Minibinder design against a STAS-like domain-containing protein from Methanomicrobiales

An arginine on one of the target's helices stands out at this site, lying among leucines and valines where the second and third helices of the binder meet it. The target is a STAS-like domain-containing protein from Methanomicrobiales, possibly a single domain of it, and the binder has 69 residues. No binder here has been made or assayed; all structures and outcomes are computed.

Target sequence: MNASPETGSTVIEVARVIGPRCVEEEDGRRLMALIRPVLLAGKEVELDFAGVESISVPFLAEAVGRLLEVVPLEEILRRLVVNHMTVRDVQALRYTLEHAGGARDDRDTPPPGYG

Starting binder: MRAEIRRVRREVAELQNDEEGREIVELLEELLERLETEEDPLARMRLRLVIQILLRGLERRIRRIRRRQ

The two are predicted to dock like this:
């Protein structure tokens, strides 16, 4: 995790700390573990996606979607910044944030059955 | 937040070689239109979150590209 020496701002170079493929939930949890303490300390965090070649919704759900459950929304609005996302990645982030807390029964179809 | 999006649209248009920046501006404009008609408080807060994160990221992108001139 890289921190700016002169301010409370932190830049997380996602391709460096996770890798070029951000597709697995475990990697999302690793990223969230880096983001959460910075935000809870009241500091700005920038997620730099330069060099990331693929981003999945499951990864974003764990990295960012779950943040909405543990960090006050106002702190996220004030301090979380994303950079170097493609339009496709932005759409995946939008989808993730719109469905955060997604265990709701607000779907048109039932989940695949257990029996 | 409309005035900020209008400003970044103009700034991105001036960059010439920032195709992705222009596409993000278009998404911001779409999201703002949705926000203006959205009545559900949770949906409104989620839209504001997305818009604000993207807007701040785009402003940083603009400054970064300008430094590369």
């Amino acid at each position: 995790m890289n921190a700016s020496p002169e301010t409370g701002s932190t830049v997380i170079e996602v391709a460096r700390v996770i890798g070029p493929r951000c597709v697995e939930e475990e990697d999302g949890r690793r990223l969230m573990a880096l983001i959460r303490p910075v935000l809870l300390a009241g500091k700005e965090v920038e997620l730099d996606f330069a060099g990331v070649e693929s981003i999945s919704v499951p990864f974003l759900a764990e990295a960012v979607g779950r943040l909405l459950e543990v960090v006050p929304l106002e702190e996220i609005l004030r301090r979380l910044v994303v950079n170097h996302m493609t339009v496709r990645d932005v759409q995946a982030l939008r989808y993730t944030l719109e469905h955060a807390g997604g265990a709701r029964d607000d779907r048109d179809t039932p989940p695949p059955g257990y029996g | 937040m409309r005035a900020e999006i209008r400003r970044v649209r103009r700034e991105v248009a001036e960059l010439q070689n920032d195709e992705e920046g222009r596409e993000i501006v278009e998404l911001l404009e779409e999201l703002l239109e949705r926000l203006e008609t959205e009545e559900d408080p949770l949906a409104r807060m989620r839209l504001r979150l997305v818009i604000q994160i993207l807007l701040r990221g785009l402003e940083r992108r603009i400054r970064r590209i300008r430094r590369r001139q």

Edits are always to the binder. Each variant is built on, and compared with, the best design so far, called the reference.

1. R48K changes a helix 3 arginine that only grazes target L77. Predicted change in binding: none. The lysine grazes L77 in the same way, so the position appears to lie at the margin of the interface.

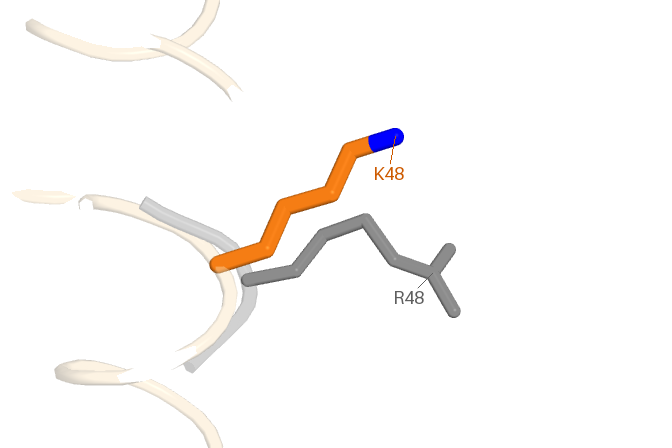
R48K with no target residue near enough to draw; close-ups show the old side chain in gray, the new one in orange and target residues in blue. Throughout, dashed lines are the polar contacts of just the one model drawn; the discussion ignores those that don't recur across predictions.

2. R56D replaces a helix 3 arginine that hydrogen-bonds to the backbone of target L77 and R78 and rests against V81. The edit compromises predicted affinity, and the variant has no reliable placement on the target. L77 and R78 lie near the end of a helix, where exposed carbonyls would welcome a positive hydrogen-bond donor and probably repel aspartate.

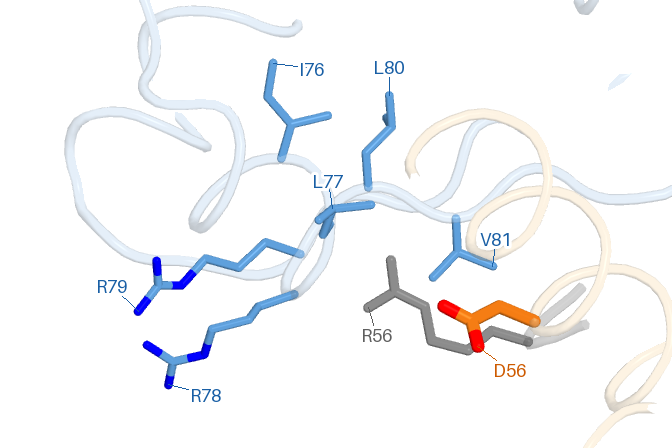
R56D beside target residues I76 to V81.

3. Q52K alters a helix 3 glutamine lying against target L77. Carrying it, the binder is essentially unchanged in predicted binding. The lysine also lies against L77, which suggests that the carbon stem of either side chain is enough.

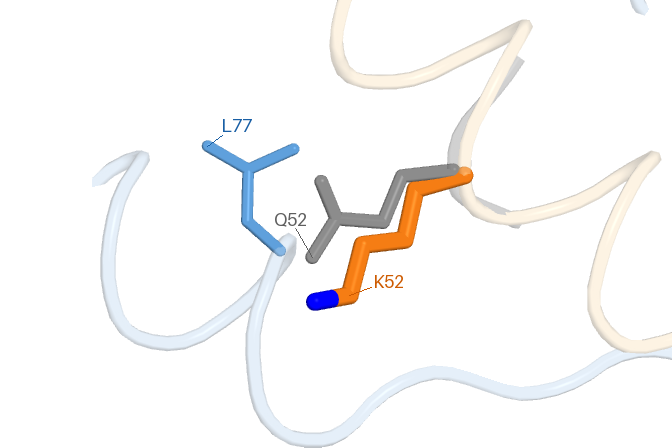
Q52K beside target L77.

4. R56A trims the arginine that reaches the backbone of target L77 and R78 down to a methyl group. This may render the binder less potent than the reference, and its modelled position becomes uncertain. Alanine adds no negative charge, so losing the arginine's contacts seems to be costly in itself.

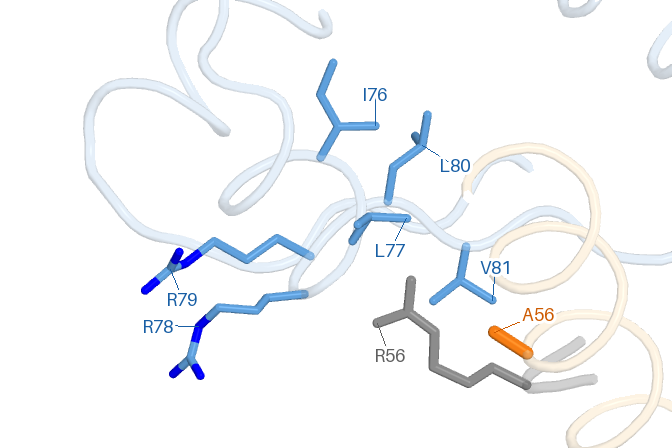
R56A with target residues I76 to V81.

5. R48F puts an aromatic ring in place of the arginine that skims target L77. Computed change in binding: none to speak of. Phenylalanine makes no more of L77 than arginine or lysine does, and probably has little surface to bury here.

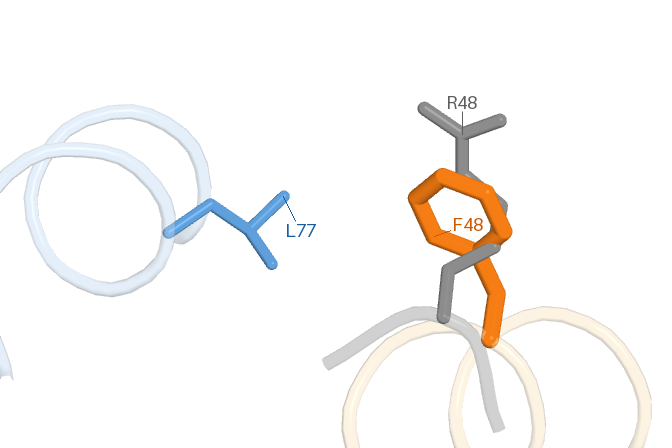
R48F near target L77.

6. R56H offers histidine in place of the arginine that bonds to the backbone of target L77 and R78 and touches V81. The edit weakens predicted affinity, and no dependable binding mode emerges. Histidine can donate a hydrogen bond, but it is shorter and mostly neutral, so reach and positive charge may both matter.

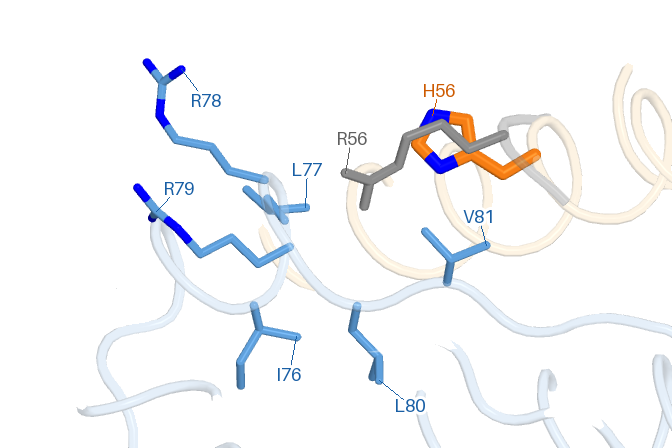
R56H next to target residues I76 to V81.

7. L31T changes a helix 2 leucine that presses against R94, the target's prominent arginine. Carrying it, the binder is greatly improved in predicted binding. The threonine hydrogen-bonds to R94, and binder I24 gains contact with target V87. A small polar partner likely suits the arginine better than a purely nonpolar one, and may let helix 2 settle closer. This variant becomes the reference.

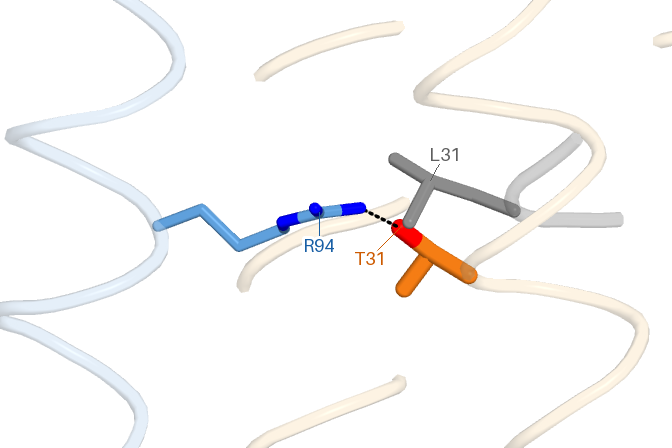
L31T beside target R94.

8. E30K/M45E/R46I edits both binding helices. In the reference, E30 forms a salt bridge with target R94, M45 touches L73, and R46 touches E98 and hydrogen-bonds to the A100 backbone. Together the edits may make the binder less potent. K30 has no lasting contact, E45 keeps L73 but sits near the like-charged E74, and I46 meets L73, R94, L97 and E98 without the backbone bond. The binder shifts, gaining contacts at target L77 while E20 and I24 lose their hold around target T86 and V87. The lost salt bridge, the lost bond and the repulsion could each contribute.

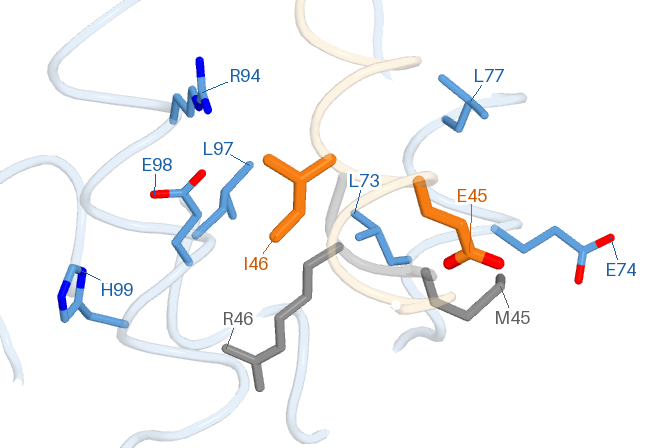
R46I and M45E among target L73, E74, L77, R94, L97, E98 and H99.

9. E20R reverses the charge of a helix 2 glutamate that touches target T86 and V87 and hydrogen-bonds to the V87 backbone. Predicted change in binding: a large decrease. The variant cannot be placed with confidence. Glutamate probably caps the start of the target helix by accepting a bond from an exposed backbone NH, which an arginine side chain cannot do.

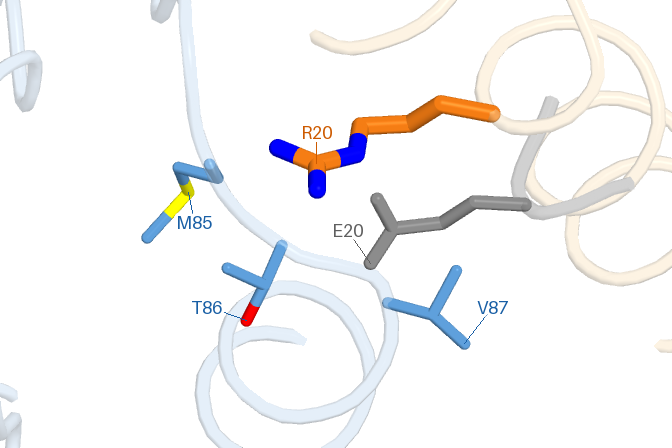
E20R beside target M85, T86 and V87.

10. L27I changes a helix 2 leucine that lies against target V90 and Q91 and whose backbone hydrogen-bonds to R94. The edit boosts predicted affinity. Isoleucine keeps V90 and Q91 and also packs against R94, so branching closer to the backbone may fit this surface more snugly. The reference now carries L27I/L31T.

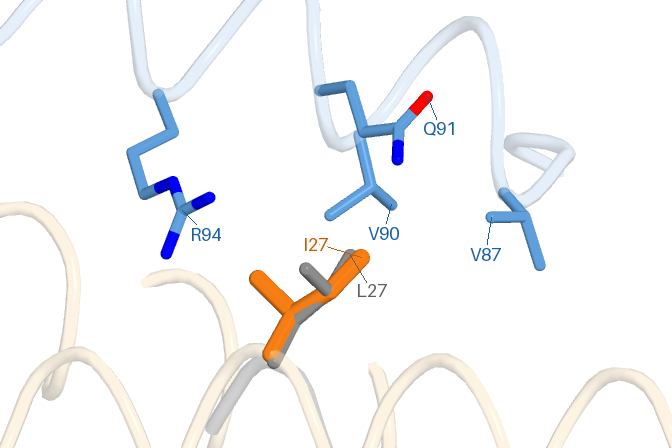
L27I among target V87, V90, Q91 and R94.

11. L42F/L47R/L49I changes three leucines in helix 3. L42 has no lasting target contact, L47 touches target E98, and L49 sits among L68, L73, I76, L77 and L97. Carrying these edits, the binder is improved in predicted binding. F42 still makes no regular contact, R47 forms salt bridges with E98 and D105, and I49 keeps L73, I76 and L77. Binder R46 leaves E98, picks up L68 and bonds to the L97 backbone. Matching the acidic patch with arginine is a plausible cause, though no variant isolates it. All three edits join the reference.

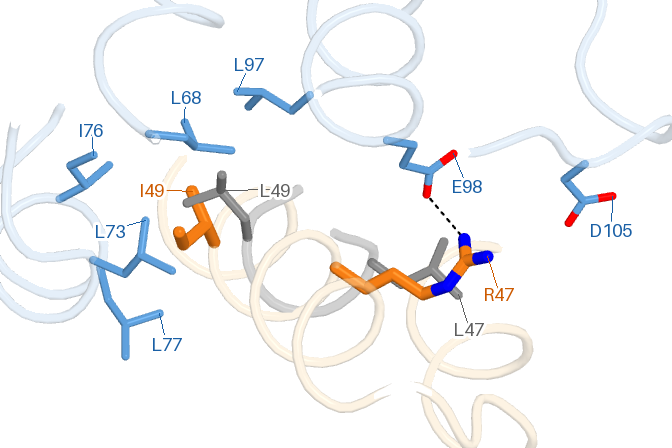
L49I and L47R among target L68, L73, I76, L77, L97, E98 and D105.

12. I49T puts a smaller, polar residue where isoleucine meets target L73, I76 and L77. It may leave the binder less potent than the reference. Threonine retains only L77, and binder R46 gives up L68 and its bond to L97, returning to E98. This nonpolar patch appears to need the greasy bulk of leucine or isoleucine.

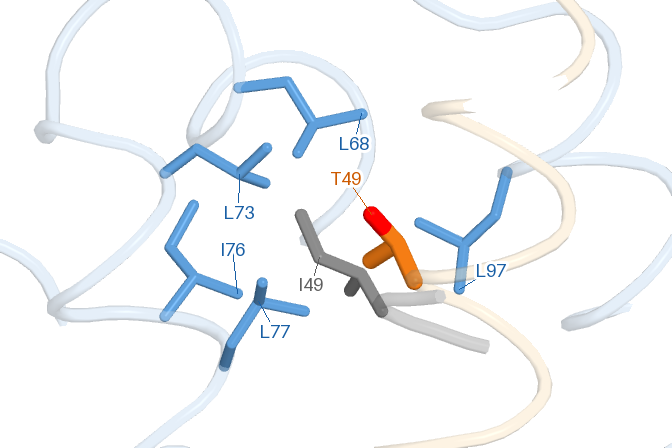
I49T with target L68, L73, I76, L77 and L97.

13. R56K swaps lysine for the arginine, which in this reference bonds to the backbone of target L77, R78 and L80 and packs against R78 and V81. Predicted change in binding: essentially none. Lysine keeps the bonds to L77 and R78 and the contact with V81, though not the bond to L80. Set beside aspartate, alanine and histidine, it suggests that a long, positively charged donor is what counts. The reference keeps R56.

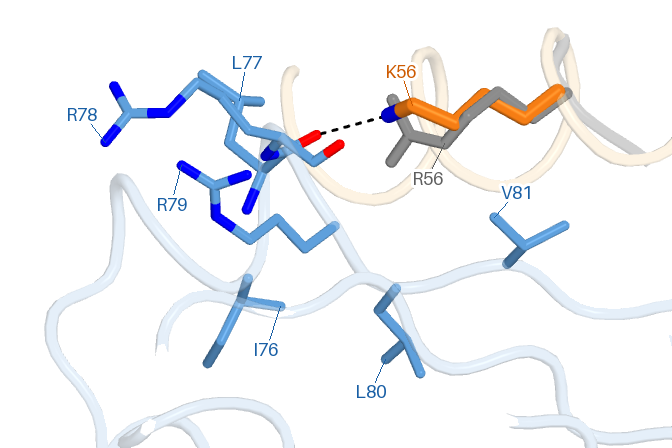
R56K alongside target residues I76 to V81.

14. V50F enlarges a helix 3 valine resting on target R94 and L97. The edit spares predicted affinity without raising it. The ring additionally reaches V90 and L93, and binder I53 and L54 gain contacts with target V82. However, I27 loses its backbone bond to R94, and R60 and R64 let go of target N83. The gains and losses may cancel, and V50 stays.

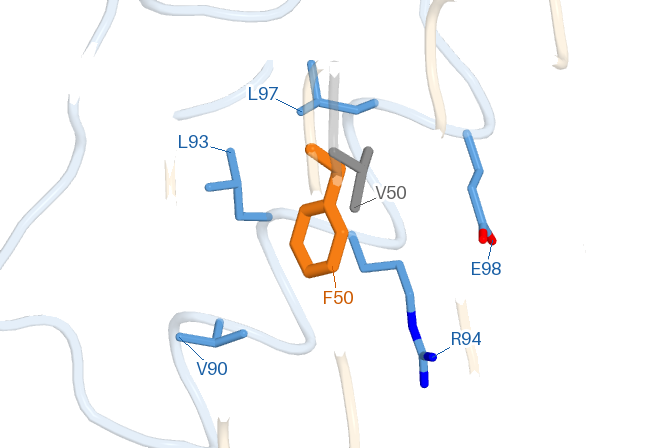
V50F among target V90, L93, R94, L97 and E98.

15. L54A shortens a helix 3 leucine that packs against target V90. Carrying it, the binder is impaired in predicted binding. Alanine scarcely reaches V90, binder I49 and I53 trade some packing partners for others, and the I27 backbone bond to target R94 goes. The leucine probably fills a space that helps keep both helices seated.

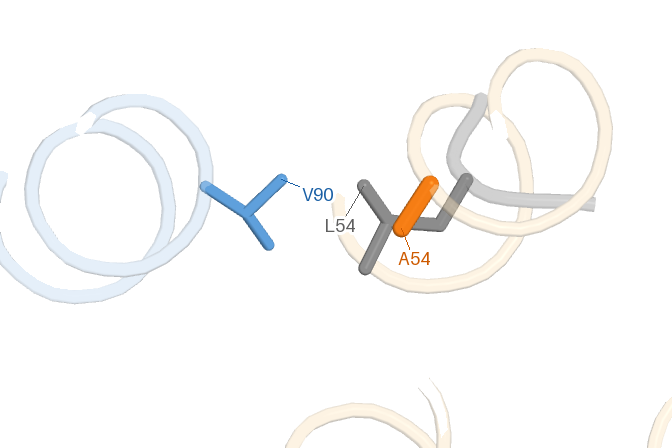
L54A beside target V90.

16. I27Y/L54F/R61V replaces I27, which contacts target V90, Q91 and R94, L54, which also contacts V90, and R61, which only brushes M85. The combination may render the binder far less potent, and the model finds no convincing placement for it. Two aromatic rings could overcrowd the space around V90, but without new contacts to inspect, no single edit can be blamed.

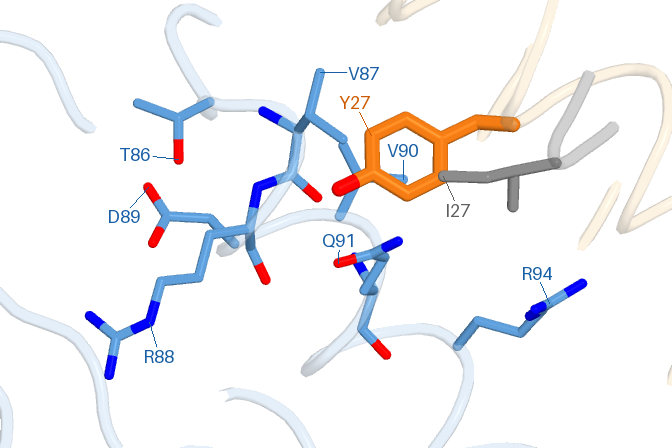
I27Y, overlaid on the reference pose, with target residues T86 to Q91 and R94.

17. R22E reverses the charge at a helix 2 position with no sustained target contact. Computed change in binding: none of note. The glutamate also stays clear of the target and presumably faces solvent. Binder I24 loses contact with target V87, at no evident cost, and the reference keeps R22.

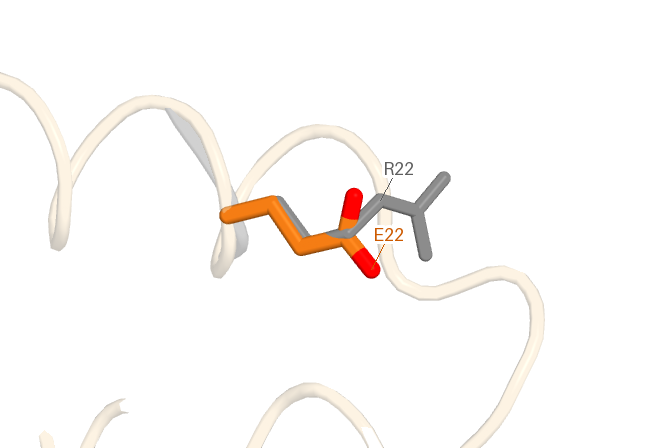
R22E, with no target residue close enough to draw.

18. T31I/I53F/L54E changes T31, which hydrogen-bonds to target R94, I53, which packs against L80 and V82, and L54, which touches V90. The edits severely compromise predicted affinity, leaving no trustworthy pose. Isoleucine cannot make the threonine's bond, phenylalanine may be too large, and glutamate brings a charge to a nonpolar contact. Any of these could be responsible.

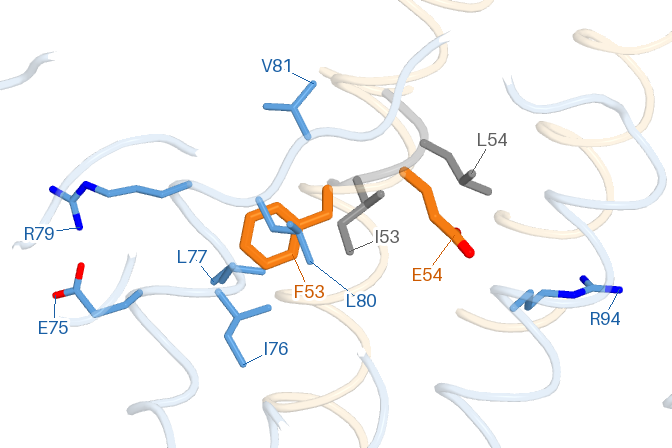
I53F and L54E, overlaid on the reference pose, with target E75, I76, L77, R79, L80, V81 and R94.

The best design is variant 11, which carries L27I/L31T/L42F/L47R/L49I. Its interface is modelled with confidence, and it is predicted to bind far better than the starting binder.

Final binder: MRAEIRRVRREVAELQNDEEGREIVEILEETLERLETEEDPFARMRRRIVIQILLRGLERRIRRIRRRQ

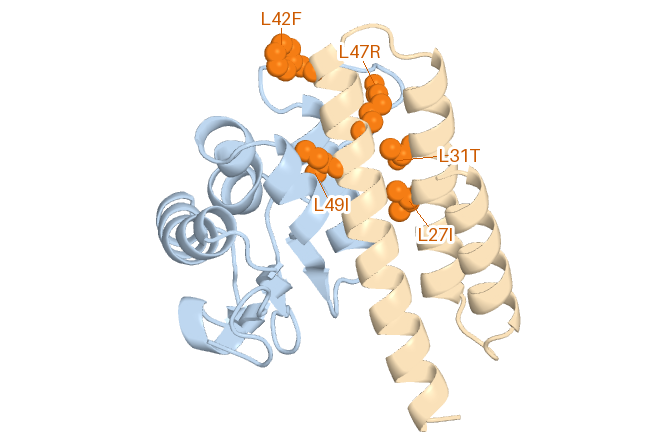
The whole final complex, with the target in pale blue, the binder in pale orange and side chains that differ from the start as orange spheres.

On helix 2, the predictions favor surrounding target R94 with a small hydrogen-bonding residue at binder position 31 and isoleucine at 27, with E30 supplying a salt bridge. They also favor glutamate at 20, facing the backbone of target V87.

On helix 3, they favor aliphatic side chains at 49, against target L73, I76 and L77, and at 54, against V90. Position 56 needs arginine or lysine for the backbone of target L77 and R78. Arginine at 47 complements target E98 and D105, although it was only tried with other edits. Binder R46, I53 and R60 also contribute contacts in the model, the last with target E44 and E46, but none was edited alone. Positions 22, 48, 50 and 52 tolerate the substitutions tried.

The predictions argue against arginine at 20, short or uncharged residues at 56, and smaller side chains at 49 or 54. Aromatics at 27, 53 and 54, an acid at 45 or 54, and removal of E30 or R46 are also suspect, though the evidence comes only from combined edits.